Engineer: What surface does this minibinder cover, and what are the sequences?

Analyst: It covers a loop and the adjoining helix of Psychromonas acylphosphatase, along with nearby strand and loop residues. Every structure here is predicted, and each binding verdict is computed from it rather than measured.

Target: MDNIGCKVIVSGIVQAVGFRYFTCREARLHYVMGHAKNLQCGDVEVVMYGPREQIAKMLKWLEKGPKTARVTGITVSEIPYQKTNDFIAC

Starting binder, our first reference: NRLERLLRRALRIIRRLIRRGRHVRKVRRLRNLARNVLRVVEEAEDEEEIFPIYDAAQDIIDYIDENPEIAPREARRIKRLIRRLIQ

Predicted structure:
Amino acid sequence: MDNIGCKVIVSGIVQAVGFRYFTCREARLHYVMGHAKNLQCGDVEVVMYGPREQIAKMLKWLEKGPKTARVTGITVSEIPYQKTNDFIAC
Amino acid sequence: NRLERLLRRALRIIRRLIRRGRHVRKVRRLRNLARNVLRVVEEAEDEEEIFPIYDAAQDIIDYIDENPEIAPREARRIKRLIRRLIQ
């Protein structure tokens, strides 16, 4: 099992649209841990830890996000894996 | 509906803050966040879509708390209205 960490910066109309809620729900469906955090600039930071295959599924979902959001772009970088127990909005 | 009325009341306060001319960039962002929540409420088709509304409303509260220089009395009134969305 190849567990990785992934950091995503999501840009667009992504705050106050339920983005963190829907991201948490999607992450739990894929057993991906981490967090979704609103940034002061208006972007959302999504940090994910889990199997590479499940992270790839999350990345495809994040390109469009929930119906209430308008994602204009994502920036993806790999980070060291960290074992965590949940995916949270913070 | 009730959620829309609460958001429109909050938006009226926010629009008055914009006309006051202090911290306009930050207040306009607050307006945009409130408009986003209103759109989420207007587009909700069933009762189980309440949780995205709670998350969206919390973003407004967090923004106000992170920007305490925005009119403290009016900010408190806006937060009270927004908290009623969350139950």

Engineer: What does D59S do in the binder's third helix?

Analyst: It is predicted to be neutral, so the reference stays. The aspartate touches target A16, hydrogen bonds to its backbone and to N38, and forms a salt bridge with R20. Serine still touches A16 and hydrogen bonds to R20 and N38, which suggests the charge is dispensable.

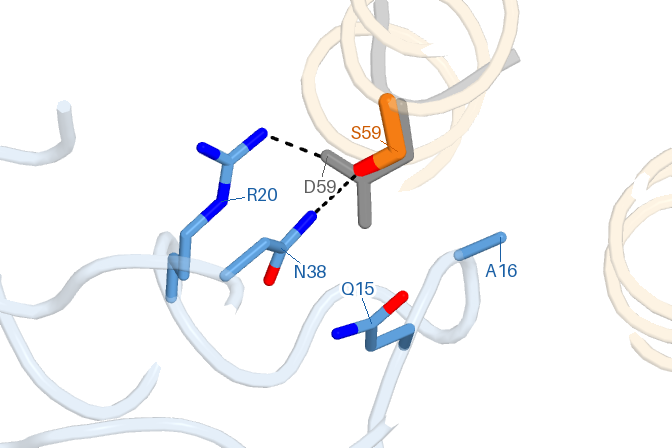
D59S, with the old side chain gray, the new one orange, and target Q15, A16, R20 and N38 blue. The close-ups each come from a single predicted structure, whose polar contacts are dashed; a bond that most other predictions lack is treated as absent in the text.

Engineer: And D62N, a turn further along?

Analyst: That design ranks lower. The uncharged amide gives up the salt bridge to target R20 and finds no lasting partner. Binder D55 also loses its bridge to R20 and other contacts, so the cost may reflect a wider loosening.

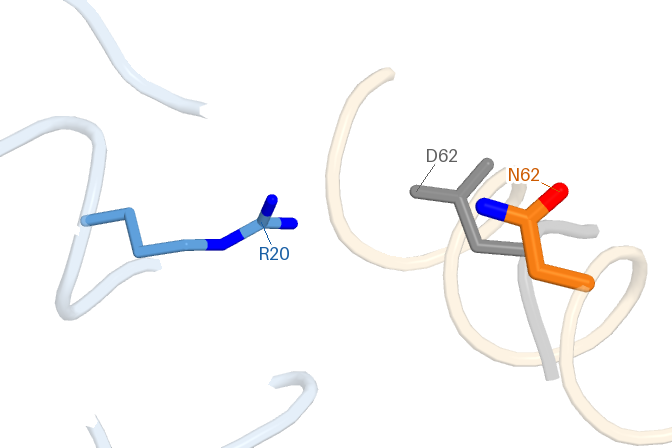
D62N beside target R20.

Engineer: How does D59A compare?

Analyst: Predicted affinity is about unchanged. Alanine rests against target A16 without any of the aspartate's polar bonds, so those appear unnecessary. Binder D62 also loses its bridge to target R20, without an evident net cost.

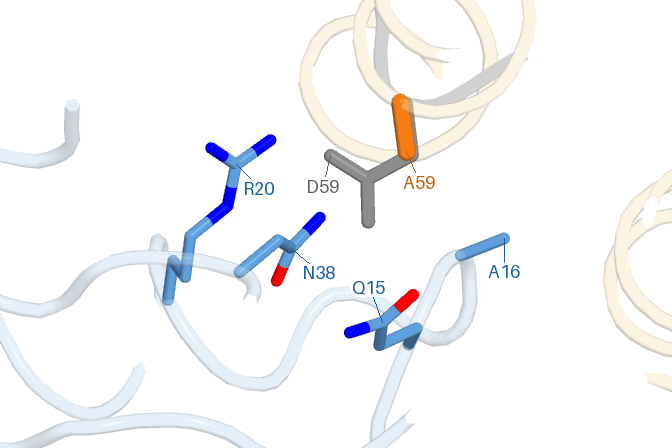
D59A with target Q15, A16, R20 and N38.

Engineer: What about N36L, in the second helix?

Analyst: It is predicted to bind far worse. The asparagine lies against target A16 and V17 and hydrogen bonds to the backbone of Q15. With leucine, the binder cannot be placed reliably. A plausible reason is that a hydrocarbon side chain cannot satisfy that backbone group.

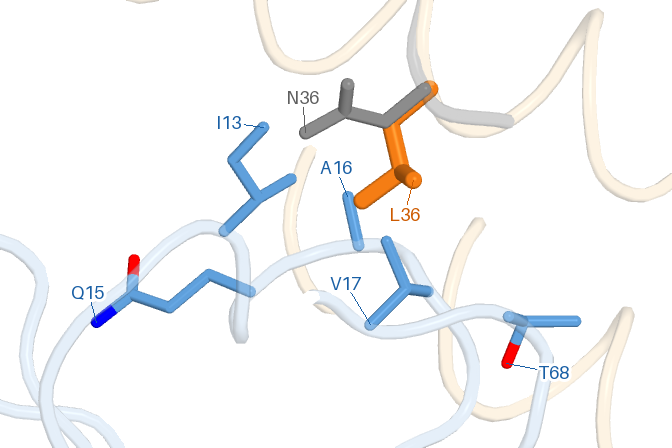
N36L laid onto the earlier pose, with target I13, Q15, A16, V17 and T68.

Engineer: And L85I, in the fourth helix?

Analyst: This design is superior by the score and becomes the reference. Neither side chain makes sustained contact with the target, so the contacts do not explain the gain.

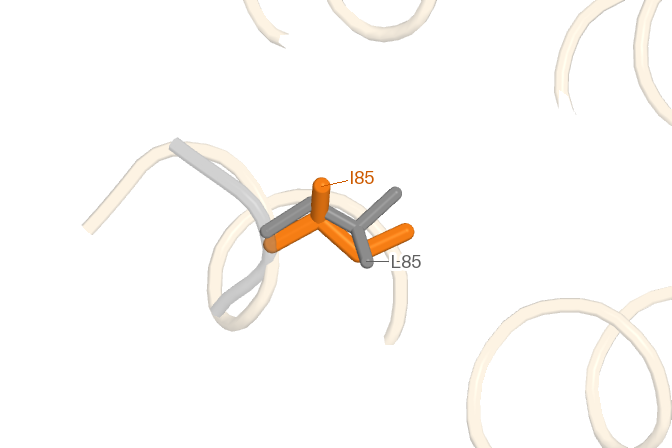
L85I, with no target residue near enough to draw.

Engineer: With I85 in place, what does N36D do?

Analyst: Predicted affinity decreases sharply, and no dependable bound arrangement emerges. Aspartate has nearly the shape of asparagine, but adds a negative charge and lacks the amide's hydrogen bond donor. That probably suits the backbone of target Q15 poorly.

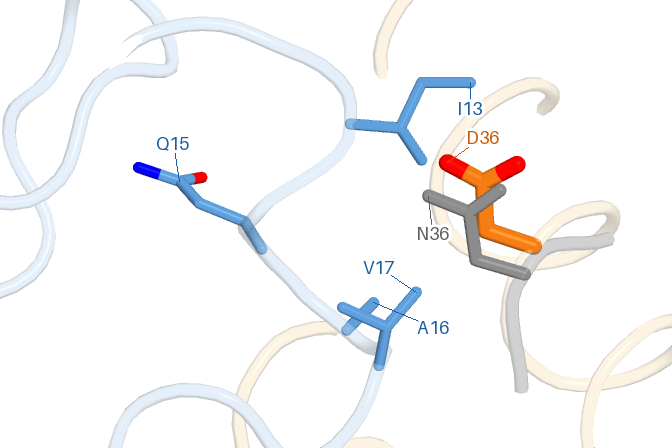
N36D with target I13, Q15, A16 and V17.

Engineer: How does D59L fare?

Analyst: It is predicted to be strongly deleterious. Leucine keeps contact with target A16 but drops the polar bonds, while binder L33 loses target Q15 and binder D55 loses target G18. Since alanine also lacks those polar bonds, leucine's bulk is the likelier problem.

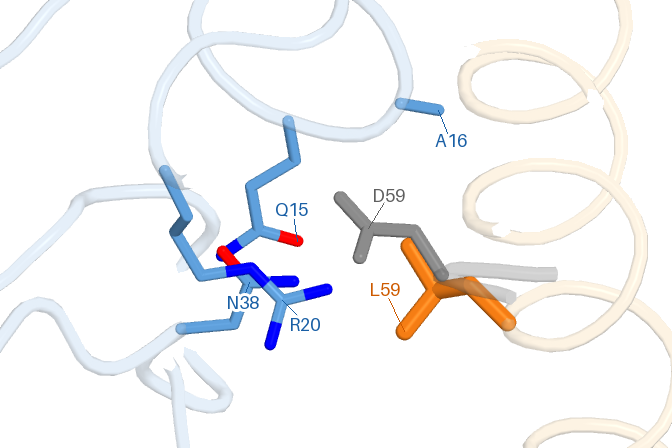
D59L with target Q15, A16, R20 and N38.

Engineer: And D59Y?

Analyst: It is inferior by the score. Tyrosine lies against target N38, giving up A16 and the aspartate's polar bonds. Space again seems limited, although size alone cannot explain why leucine costs more.

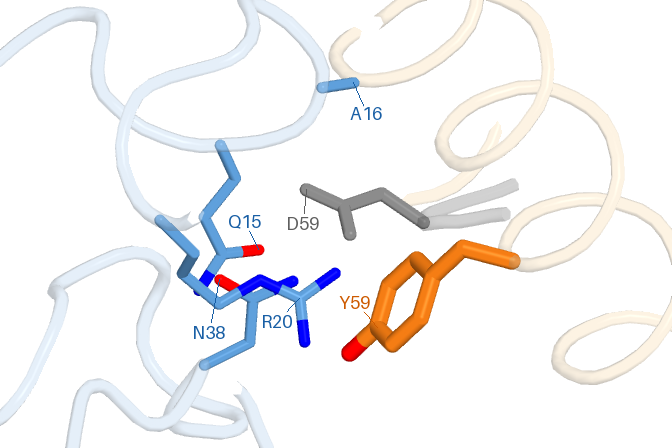
D59Y with target Q15, A16, R20 and N38.

Engineer: What happens with E49M, early in the third helix?

Analyst: Predicted affinity increases greatly, and M49 joins I85 in the reference. The glutamate has no consistent partner, whereas methionine packs against F22 on the target's helix. Its flexible, nonpolar chain probably helps by covering that aromatic ring and extending the hydrophobic interface.

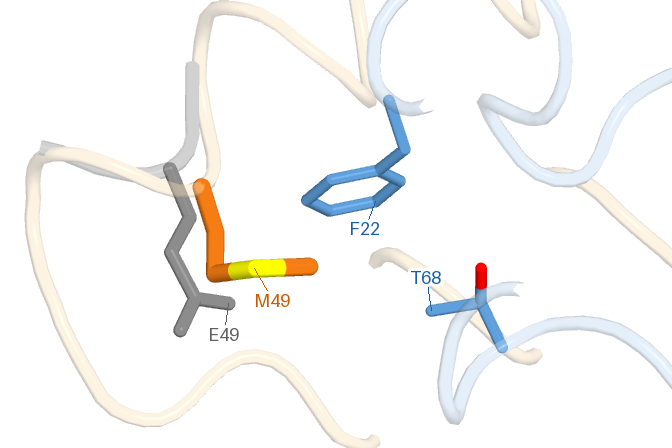
E49M with target F22 and T68.

Engineer: What about D55M, in the same helix?

Analyst: It ranks about level, so the reference keeps D55. The aspartate contacts target G18, R20 and Y21 and hydrogen bonds to the backbone of Y21. Methionine retains R20 and Y21 and reaches target A89. The new packing may offset the loss of that hydrogen bond and of binder D62's salt bridge.

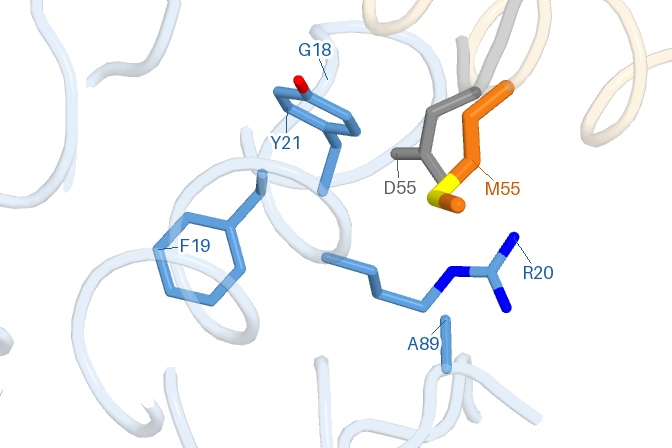
D55M with target G18, F19, R20, Y21 and A89.

Engineer: And Y54K, next door?

Analyst: The replacement is predicted to be neutral and is not kept. Neither tyrosine nor lysine engages the target steadily, which may be why such different chemistry is tolerated.

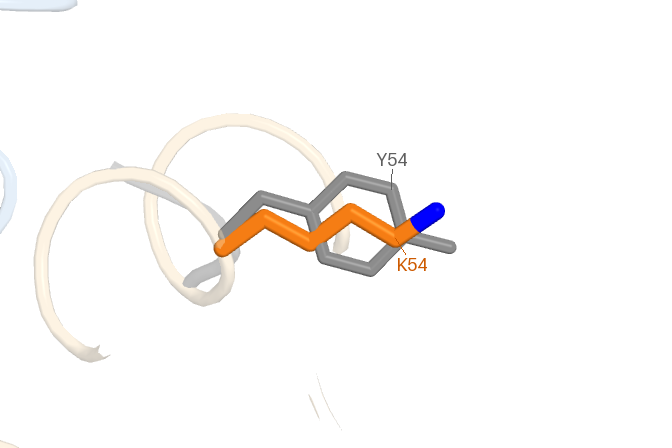
Y54K, with no target residue near enough to draw.

Engineer: Back in the second helix, what does L33Q do?

Analyst: It is predicted to bind about equally well, and L33 stays. Leucine packs against target Q15 and A16. Glutamine keeps A16 and hydrogen bonds to Q15, apparently an even trade beside a polar side chain.

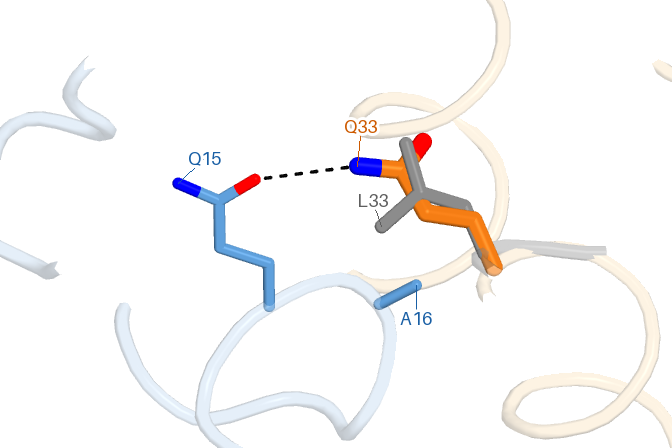
L33Q with target Q15 and A16.

Engineer: How about F51L, in the third helix?

Analyst: The score is much the same, so F51 remains. Both side chains lean on target Y21, suggesting that nonpolar contact there does not require an aromatic ring.

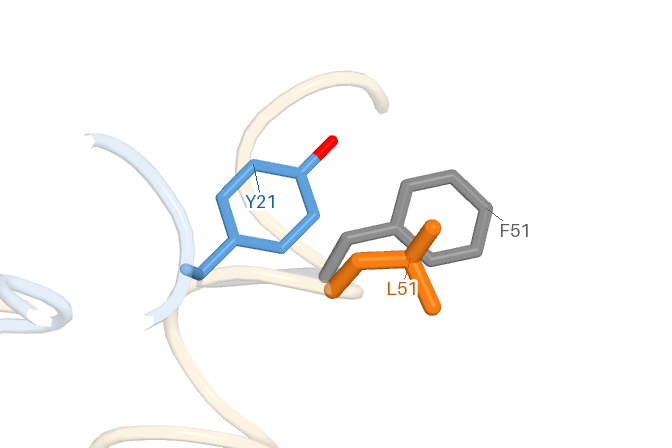
F51L beside target Y21.

Engineer: And V40D, in the second helix?

Analyst: That design ranks far lower. Valine nestles against target V17 and T68, while the aspartate variant yields no trustworthy complex. Burying a charge against the nonpolar V17 would likely be costly, because the carboxylate must shed water with little in return.

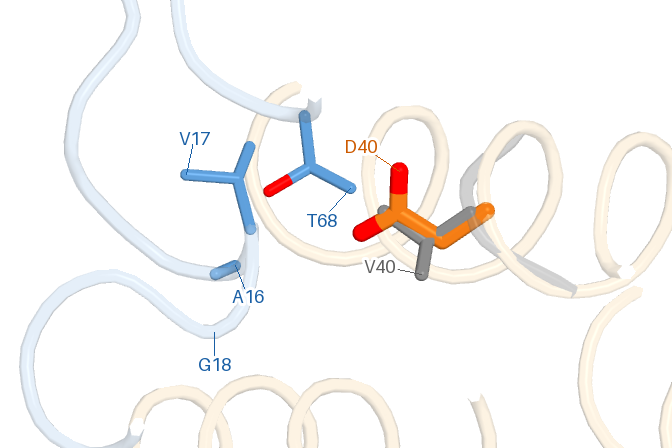
V40D laid onto the earlier pose, with target A16, V17, G18 and T68.

Engineer: What does N36R give?

Analyst: It is predicted to be neutral, and N36 stays. Arginine preserves the bond to the backbone of target Q15 and the packing against A16 and V17, and adds I13. Binder V37 and R39, however, lose their hydrogen bonds to the target backbone. Asparagine and arginine side chains can both donate a hydrogen bond, unlike leucine and aspartate, which may account for the pattern here.

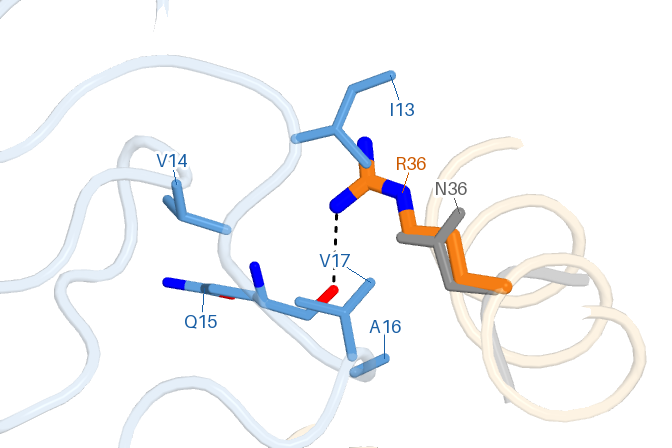
N36R with target I13, V14, Q15, A16 and V17.

Engineer: And P52Y, in the third helix?

Analyst: It is predicted to bind worse. Both residues contact target Y21 and F22, but with tyrosine the backbone hydrogen bond between binder V37 and target A16 disappears. The larger ring may shift how the binder sits.

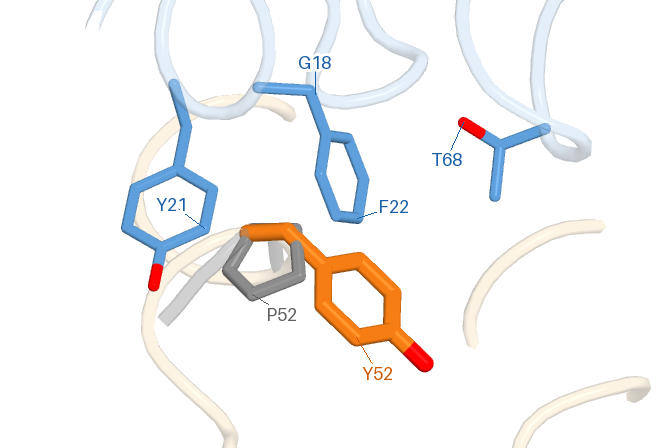
P52Y with target G18, Y21, F22 and T68.

Engineer: Which design is best overall?

Analyst: L85I+E49M, which ranks far higher than the start and has a confidently predicted interface.

Its sequence: NRLERLLRRALRIIRRLIRRGRHVRKVRRLRNLARNVLRVVEEAEDEEMIFPIYDAAQDIIDYIDENPEIAPREARRIKRLIRRIIQ

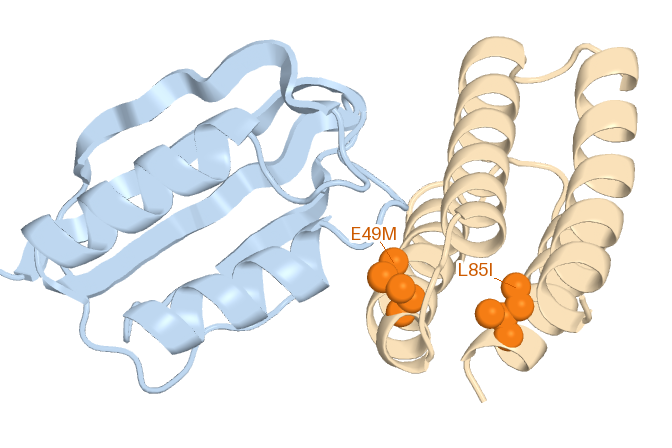
The final complex, with the target pale blue, the binder pale orange and the L85I+E49M side chains as orange spheres.

Engineer: What does this target want from a binder?

Analyst: Along the target loop from Q15 to V17, the predictions favor a hydrogen bond donor at binder position 36, either asparagine or arginine, and nonpolar valine at 40. Position 59 does best with a small side chain, whether aspartate, serine or alanine.

Against target Y21 and F22, they favor nonpolar packing from the binder: methionine at 49, phenylalanine or leucine at 51, and compact proline at 52. Near target R20, aspartate is preferred to asparagine at binder position 62, although its salt bridge is not always needed. Isoleucine at 85 is favored for reasons the contacts leave open, and positions 33, 54 and 55 each tolerate the one replacement tried.

The predictions argue most strongly against leucine or aspartate at 36, aspartate at 40 and leucine at 59, and also disfavor bulky tyrosine at 52 or 59.